Interviewer: The target is an acyl-CoA thioesterase from the Bacteroidota/Chlorobiota group.

Target sequence: MDIKDFTHKTTVKVRFNEVDMLGVCNNAVYVSFFEQARLEYVKEAGLFPKGGIFSDGKLFFIVRNEINYRGHAFYDDELDIYSKVSYIKKSSYGYDHIIVRKKTGEVIVDGKGVVVFVDPKTRKSTPLTEEFIEKIKKFEPGVKILQ

Starting minibinder: GDTPEEKAYKAMMRPLMIKTLTRNYNFHKGDYERLADFLKHADDEDDIKLVKAQLKDDAKKMKALAKFLEDVIEAGPDIDVEEMKARYREIYGQ

Backbone model:
Amino acid sequence: MDIKDFTHKTTVKVRFNEVDMLGVCNNAVYVSFFEQARLEYVKEAGLFPKGGIFSDGKLFFIVRNEINYRGHAFYDDELDIYSKVSYIKKSSYGYDHIIVRKKTGEVIVDGKGVVVFVDPKTRKSTPLTEEFIEKIKKFEPGVKILQ
Amino acid sequence: GDTPEEKAYKAMMRPLMIKTLTRNYNFHKGDYERLADFLKHADDEDDIKLVKAQLKDDAKKMKALAKFLEDVIEAGPDIDVEEMKARYREIYGQ
Repeated sequence: MDIKDFTHKTTVKVRFNEVDMLGVCNNAVYVSFFEQARLEYVKEAGLFPKGGIFSDGKLFFIVRNEINYRGHAFYDDELDIYSKVSYIKKSSYGYDHIIVRKKTGEVIVDGKGVVVFVDPKTRKSTPLTEEFIEKIKKFEPGVKILQ
Repeated sequence: GDTPEEKAYKAMMRPLMIKTLTRNYNFHKGDYERLADFLKHADDEDDIKLVKAQLKDDAKKMKALAKFLEDVIEAGPDIDVEEMKARYREIYGQ
């Protein structure tokens, strides 16, 4: 994966309480960084609900988090989190992520996530709306549409 | 015997180990519970396969982390820091 192919970037800073027993940013913290990056992505794509998170009654489930640890981040490092939506299926879509140390460009983590759109009443997967797909296509012209 | 410096290091590291292990355990437990609930109503074969694989990994990590945390607590102040770091790396393949 090359950061030039990514459509979205957000920056986080490793806080002291995120350092673990190895003296580095804890493995589980990177999942939280991906979460933050996905929320910022959907805001920028125009998909964030007007009343705030969860206010529209829509339910999106992360059903996969793949994380590959390539290097270590330290207290007070600035990390750039690159995100893109690589594909859209009927009821799900996929994220790719890369985290780099801003100062050096070193890749710290790369990963993938799969999100499923769910009807909150039935708890079953439900088709993504045309509005959702069109807004993602506008933000991600190269997204693959899989069915 | 430990030197005063070694004792201070262990005293600093022990709560950090407990915090690390507790955080990672709670992460996997929360992920497991969320995905187990999703699985109750899931009807897409690809989604089910992905979720089941992640549930297995979460359960494996929870078991290993719970035992590890128990061992750190039972060892008290006389922990082997380098052994504990190695054990942690092994759980995550680092």

Designer: Every structure and binding effect here is computed, not measured.

Interviewer: Will the target be bound less tightly after M13V+N24L+D37Y+R89Y?

Designer: Yes, less tightly, by prediction. In the binder's first helix, N24L gives up a hydrogen bond to target N26, D37Y loses the salt bridge to target R123, and V13 scarcely reaches target M21. Binder Y89 moves from target L22 to H72. The lost polar pairings may matter, but no mutation is isolated.

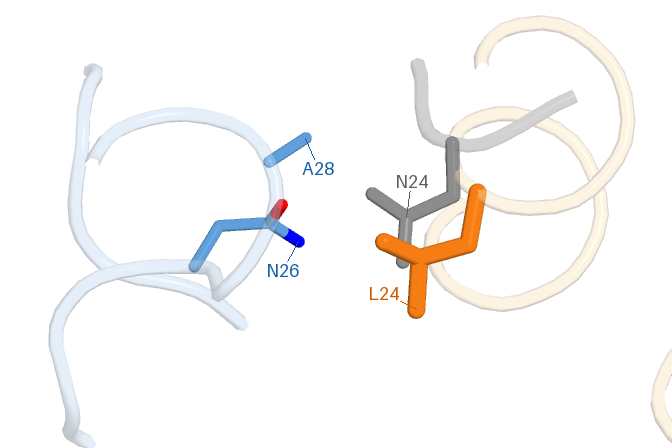
N24L near target N26 and A28, with the old side chain gray, the new one orange and target residues blue. Here and below, any dashes link polar atoms that lie close in one sampled model; only those that persist from model to model count as bonds in the text.

Interviewer: Does H28Y bind more tightly or more loosely than the start?

Designer: More tightly, in the model, so it becomes the incumbent. The histidine had no steady contact, and the tyrosine only grazes target A28 and Y69. Binder D43 and D57 gain salt bridges to target K124 and R64, so the benefit may be indirect.

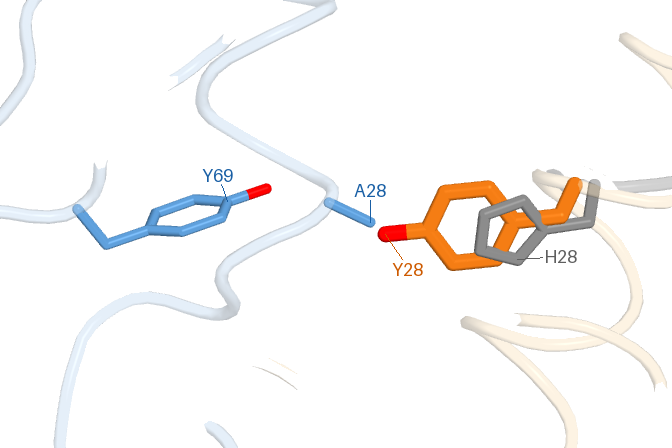
H28Y beside target A28 and Y69.

Interviewer: Does F27W+D47R+L50M+R89S reduce the binder's hold?

Designer: Yes, the predicted hold is greatly reduced, with no reliable placement of the binder. Previously, F27 touched target A28 and V31, R89 touched target L22, and the second helix's D47 and L50 lay against the target's valine-rich strands. Which change does the damage is unclear.

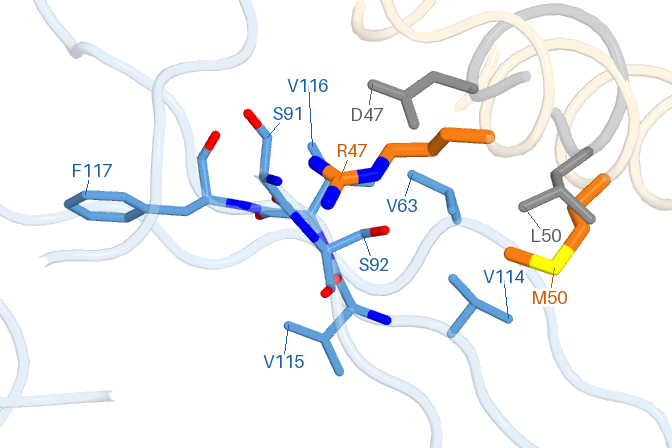
L50M and D47R laid onto the earlier pose, near target V63, V114 and V116.

Interviewer: Imagine the incumbent with only Q54H. How would its affinity compare?

Designer: Lower predicted affinity. Histidine keeps the hydrogen bond to target R64 but loses the one to the backbone of target N65, and binder L50 slips off target V63 and R64. Glutamine's flexible amide probably reaches that backbone where a ring cannot.

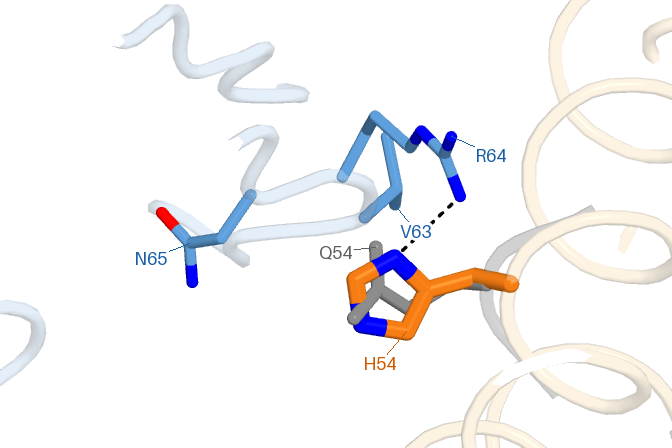
Q54H with target V63, R64 and N65.

Interviewer: Is binding better after F27V+L50H+A53L+K67D, or not?

Designer: Better, the prediction says, and all four are carried forward. L53 rests against target R64, which alanine only brushed, plausibly covering the arginine's hydrocarbon stem. V27 keeps target A28 but loses V31, while H50 keeps target R64 and V114 but loses V63. Binder N24 now meets target A28, and position 67 stays out of contact. The credit belongs to the set.

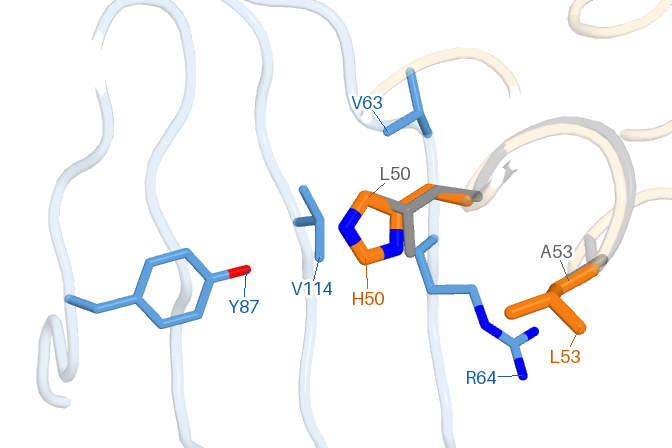
L50H and A53L near target V63, R64 and V114.

Interviewer: Will R34F+D46W+V51Y+M84W loosen binding?

Designer: Yes, it is predicted to be far looser. F34 loses arginine's hydrogen bond to the backbone of target I62, and W46 trades a salt bridge with target K89 for nonpolar contact. Y51 and W84 reach nothing new. Binder Q54 and D57 also lose their polar links to target R64, so bulk seems a poor substitute for these pairings.

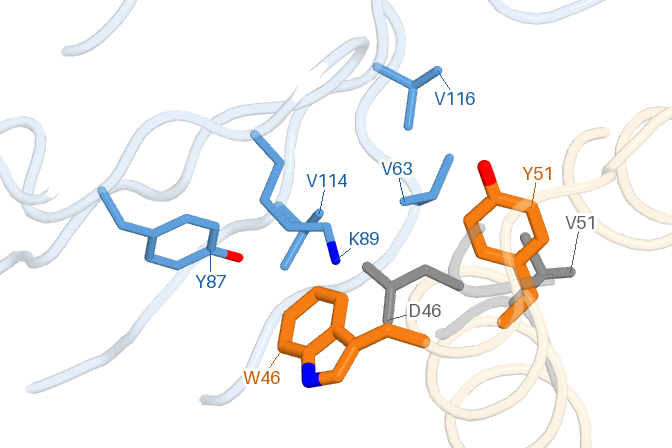
D46W and V51Y near target V63, Y87, K89 and V114.

Interviewer: Is L16R+L35Y+F38W+R89N a tighter or looser binder than the incumbent?

Designer: Much looser, as modelled. Y35 and W38 spread further over the target's strands, and Y35 bonds to the backbone of target I62 while binder R34 lets go of it. R16 loses target D20, and N89 hardly reaches target L22. Wider contact in one patch apparently cannot repay the losses.

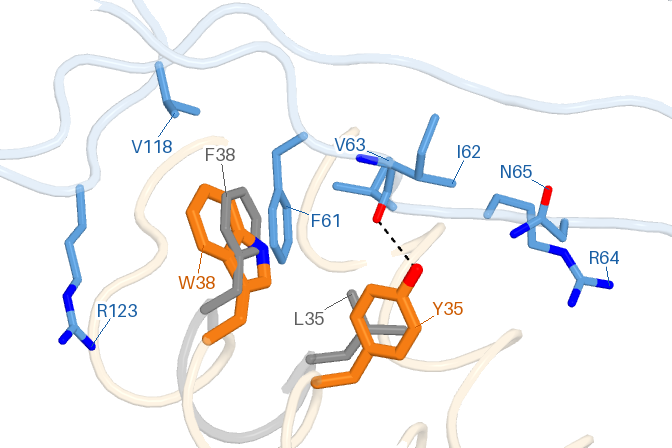
F38W and L35Y near target F61, I62, V63 and V118.

Interviewer: Does H41N weaken the hold?

Designer: No, the computed hold is about the same, and the incumbent stays. Asparagine still lies against target R123, and the lost backbone hydrogen bond to target K124 seems dispensable.

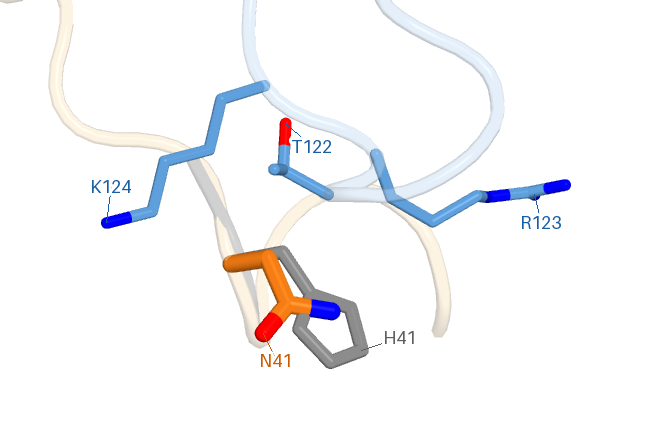
H41N beside target T122, R123 and K124.

Interviewer: How would affinity compare with R23F+Y28W+F38Y+Q94E?

Designer: It is expected to be lower. F23 and W28 both gain contact around target A28. But the terminal E94 loses glutamine's hydrogen bond to target N27 and its contact with Y69, while Y38 brings a hydroxyl to the nonpolar target F61 and V63. Either could outweigh the gains.

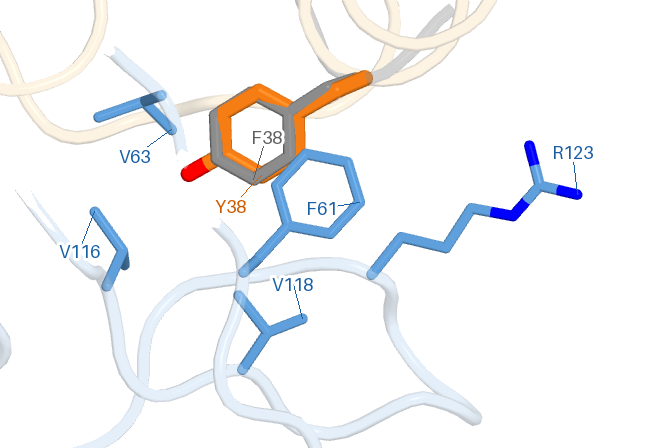
F38Y near target F61 and V63.

Interviewer: Is binding better after R23F alone?

Designer: Yes, it is predicted to be better, and this is the new incumbent. Arginine made a hydrogen bond to the backbone of target N17. Phenylalanine instead settles against target N26 and V29, probably burying more nonpolar surface. The previous mutant's decline therefore seems to come from its other mutations.

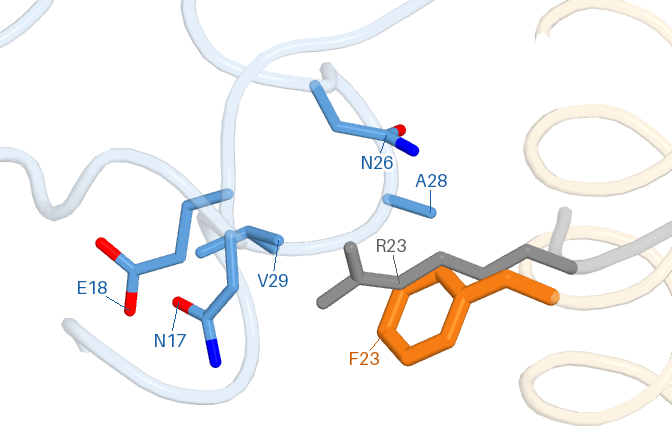
R23F with target N17, N26 and V29.

Interviewer: Will the target be held less tightly after L16Q+T20S+F38Y+D47E?

Designer: Yes, according to the prediction. Q16 and S20 both lose target D20, and Q16 only skims target M21, which probably prefers nonpolar cover. E47 keeps aspartate's contacts, and Y38 adds target V118. F38Y again appears in a poorer mutant, though never alone.

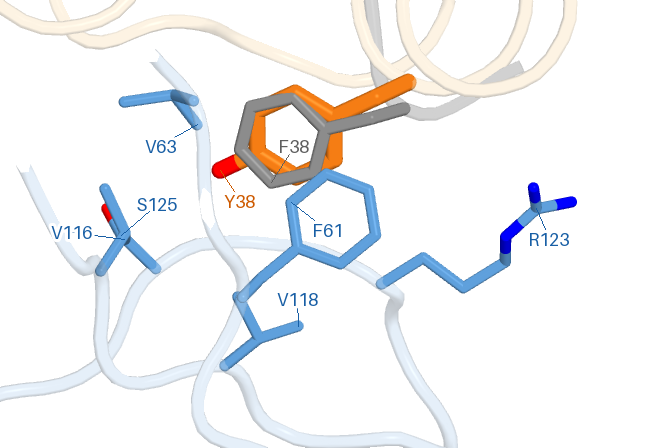
F38Y near target F61, V63 and V118.

Interviewer: Does F38K+D44F+V51T+K85N bind more tightly or more loosely?

Designer: Far more loosely, by prediction, and no dependable bound arrangement emerges. F38 and V51 had covered target V63, K85 had leaned on target L22, and the loop residue D44 was marginal. Putting a charge and a hydroxyl against the hydrophobic strand is a plausible cause.

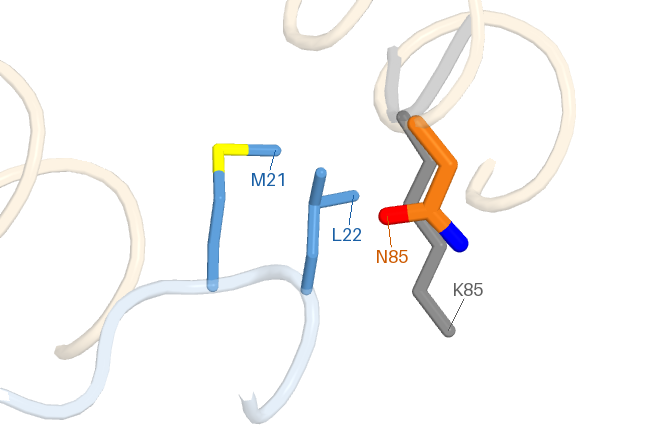
K85N laid onto the earlier pose, near target M21 and L22.

Interviewer: Does G30N+H41D+H50D+V51I reduce the hold?

Designer: No, the modelled hold is roughly unchanged, so the incumbent stays. D41 gains a salt bridge to target R123, but D50 loses target V114. I51 meets target V63 as valine did, and N30 makes no lasting contact. Gains and losses may cancel.

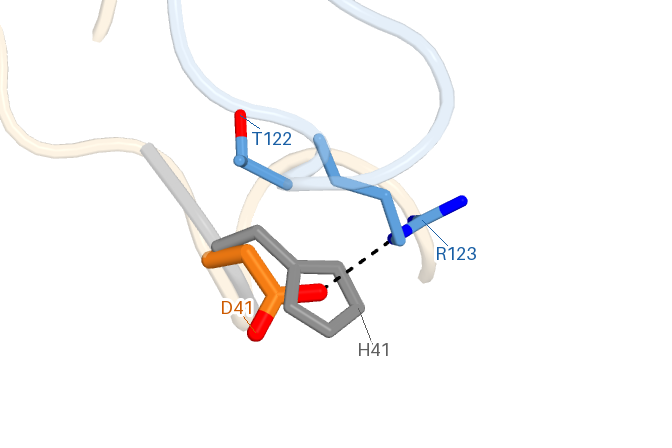
H41D beside target T122 and R123.

Interviewer: Imagine H41D+H50L+L53E+Y92F. How would its affinity compare?

Designer: Lower, as computed, although D41 and E53 form salt bridges with target R123 and R64, and L50 regains target V63. F92 keeps tyrosine's contacts with target N27 and Y69. Binder N24 loses target A28, and binder D47 its bond to target S125. The contacts don't settle the cause, though exposed salt bridges often gain little against water.

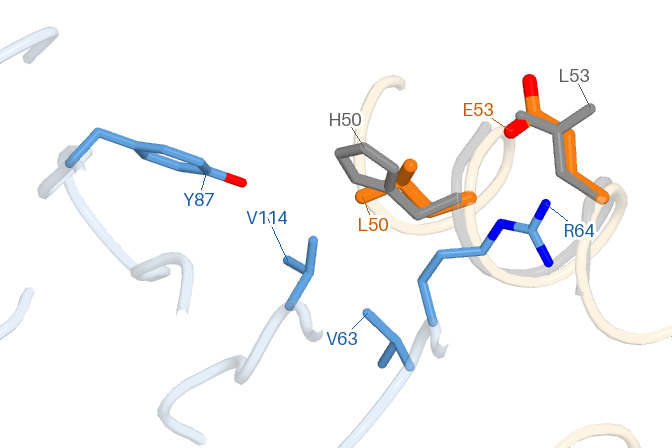
H50L and L53E near target V63, R64 and V114.

Interviewer: Is binding better with H41N on the present incumbent?

Designer: Not better; the prediction is again about level, so H41 stays. Both side chains touch target R123, suggesting a tolerant position.

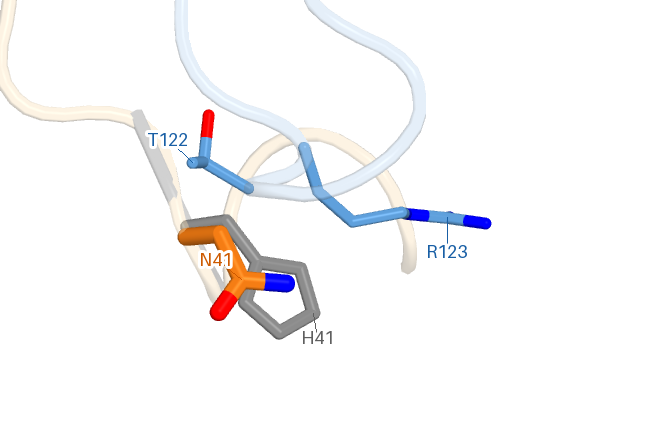
H41N next to target T122 and R123.

Interviewer: Will L35K+D47E+M84F+Y88F make binding less tight?

Designer: Yes, much less tight in the model. In the third helix, F88 lacks the hydroxyl that bonded to target D20, and it leaves target M21 and L22. F84 gains target M21, but binder T20 loses it. K35 puts a charge by target F61 and V63 and takes over binder R34's backbone bond, while E47 changes little. Both patches are disturbed, so blame cannot be assigned.

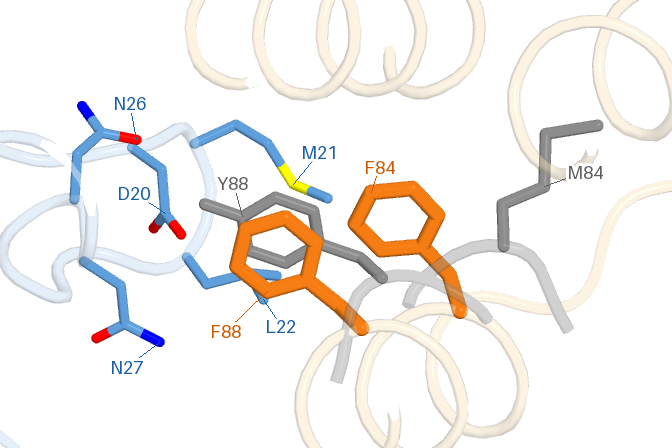
Y88F and M84F near target D20, M21 and L22.

Interviewer: Which design is best overall?

Designer: The one carrying R23F+F27V+H28Y+L50H+A53L+K67D. It is predicted to bind far better than the start, with a confidently modelled interface.

Final sequence: GDTPEEKAYKAMMRPLMIKTLTFNYNVYKGDYERLADFLKHADDEDDIKHVKLQLKDDAKKMKALADFLEDVIEAGPDIDVEEMKARYREIYGQ

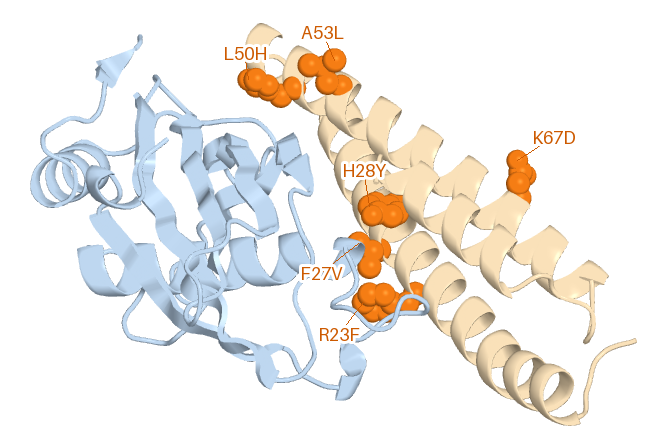
The final complex, with the target pale blue, the binder pale orange and side chains that differ from the start as orange spheres.

Interviewer: What does this target want from a binder?

Designer: The predictions favor nonpolar cover edged by specific polar bonds. Target D20, M21 and L22 take binder L16, M17, T20 and Y88, with the tyrosine's hydroxyl bonding to D20. Target F61 and V63 suit the hydrophobic binder residues L35, F38 and V51. Around target R64, binder L53 supplies cover, Q54 hydrogen bonds and D57 a salt bridge. At the edges, the favored designs keep R34 for the backbone of target I62, and acidic residues facing target K89, R123 and K124.

Single mutations give the clearest preferences: phenylalanine over arginine at binder position 23, tyrosine over histidine at 28, and glutamine over histidine at 54, with latitude at 41. The combined mutants argue, less directly, against putting charge or extra bulk on the hydrophobic strands, thinning the cover over target M21, or counting on an added salt bridge to improve binding.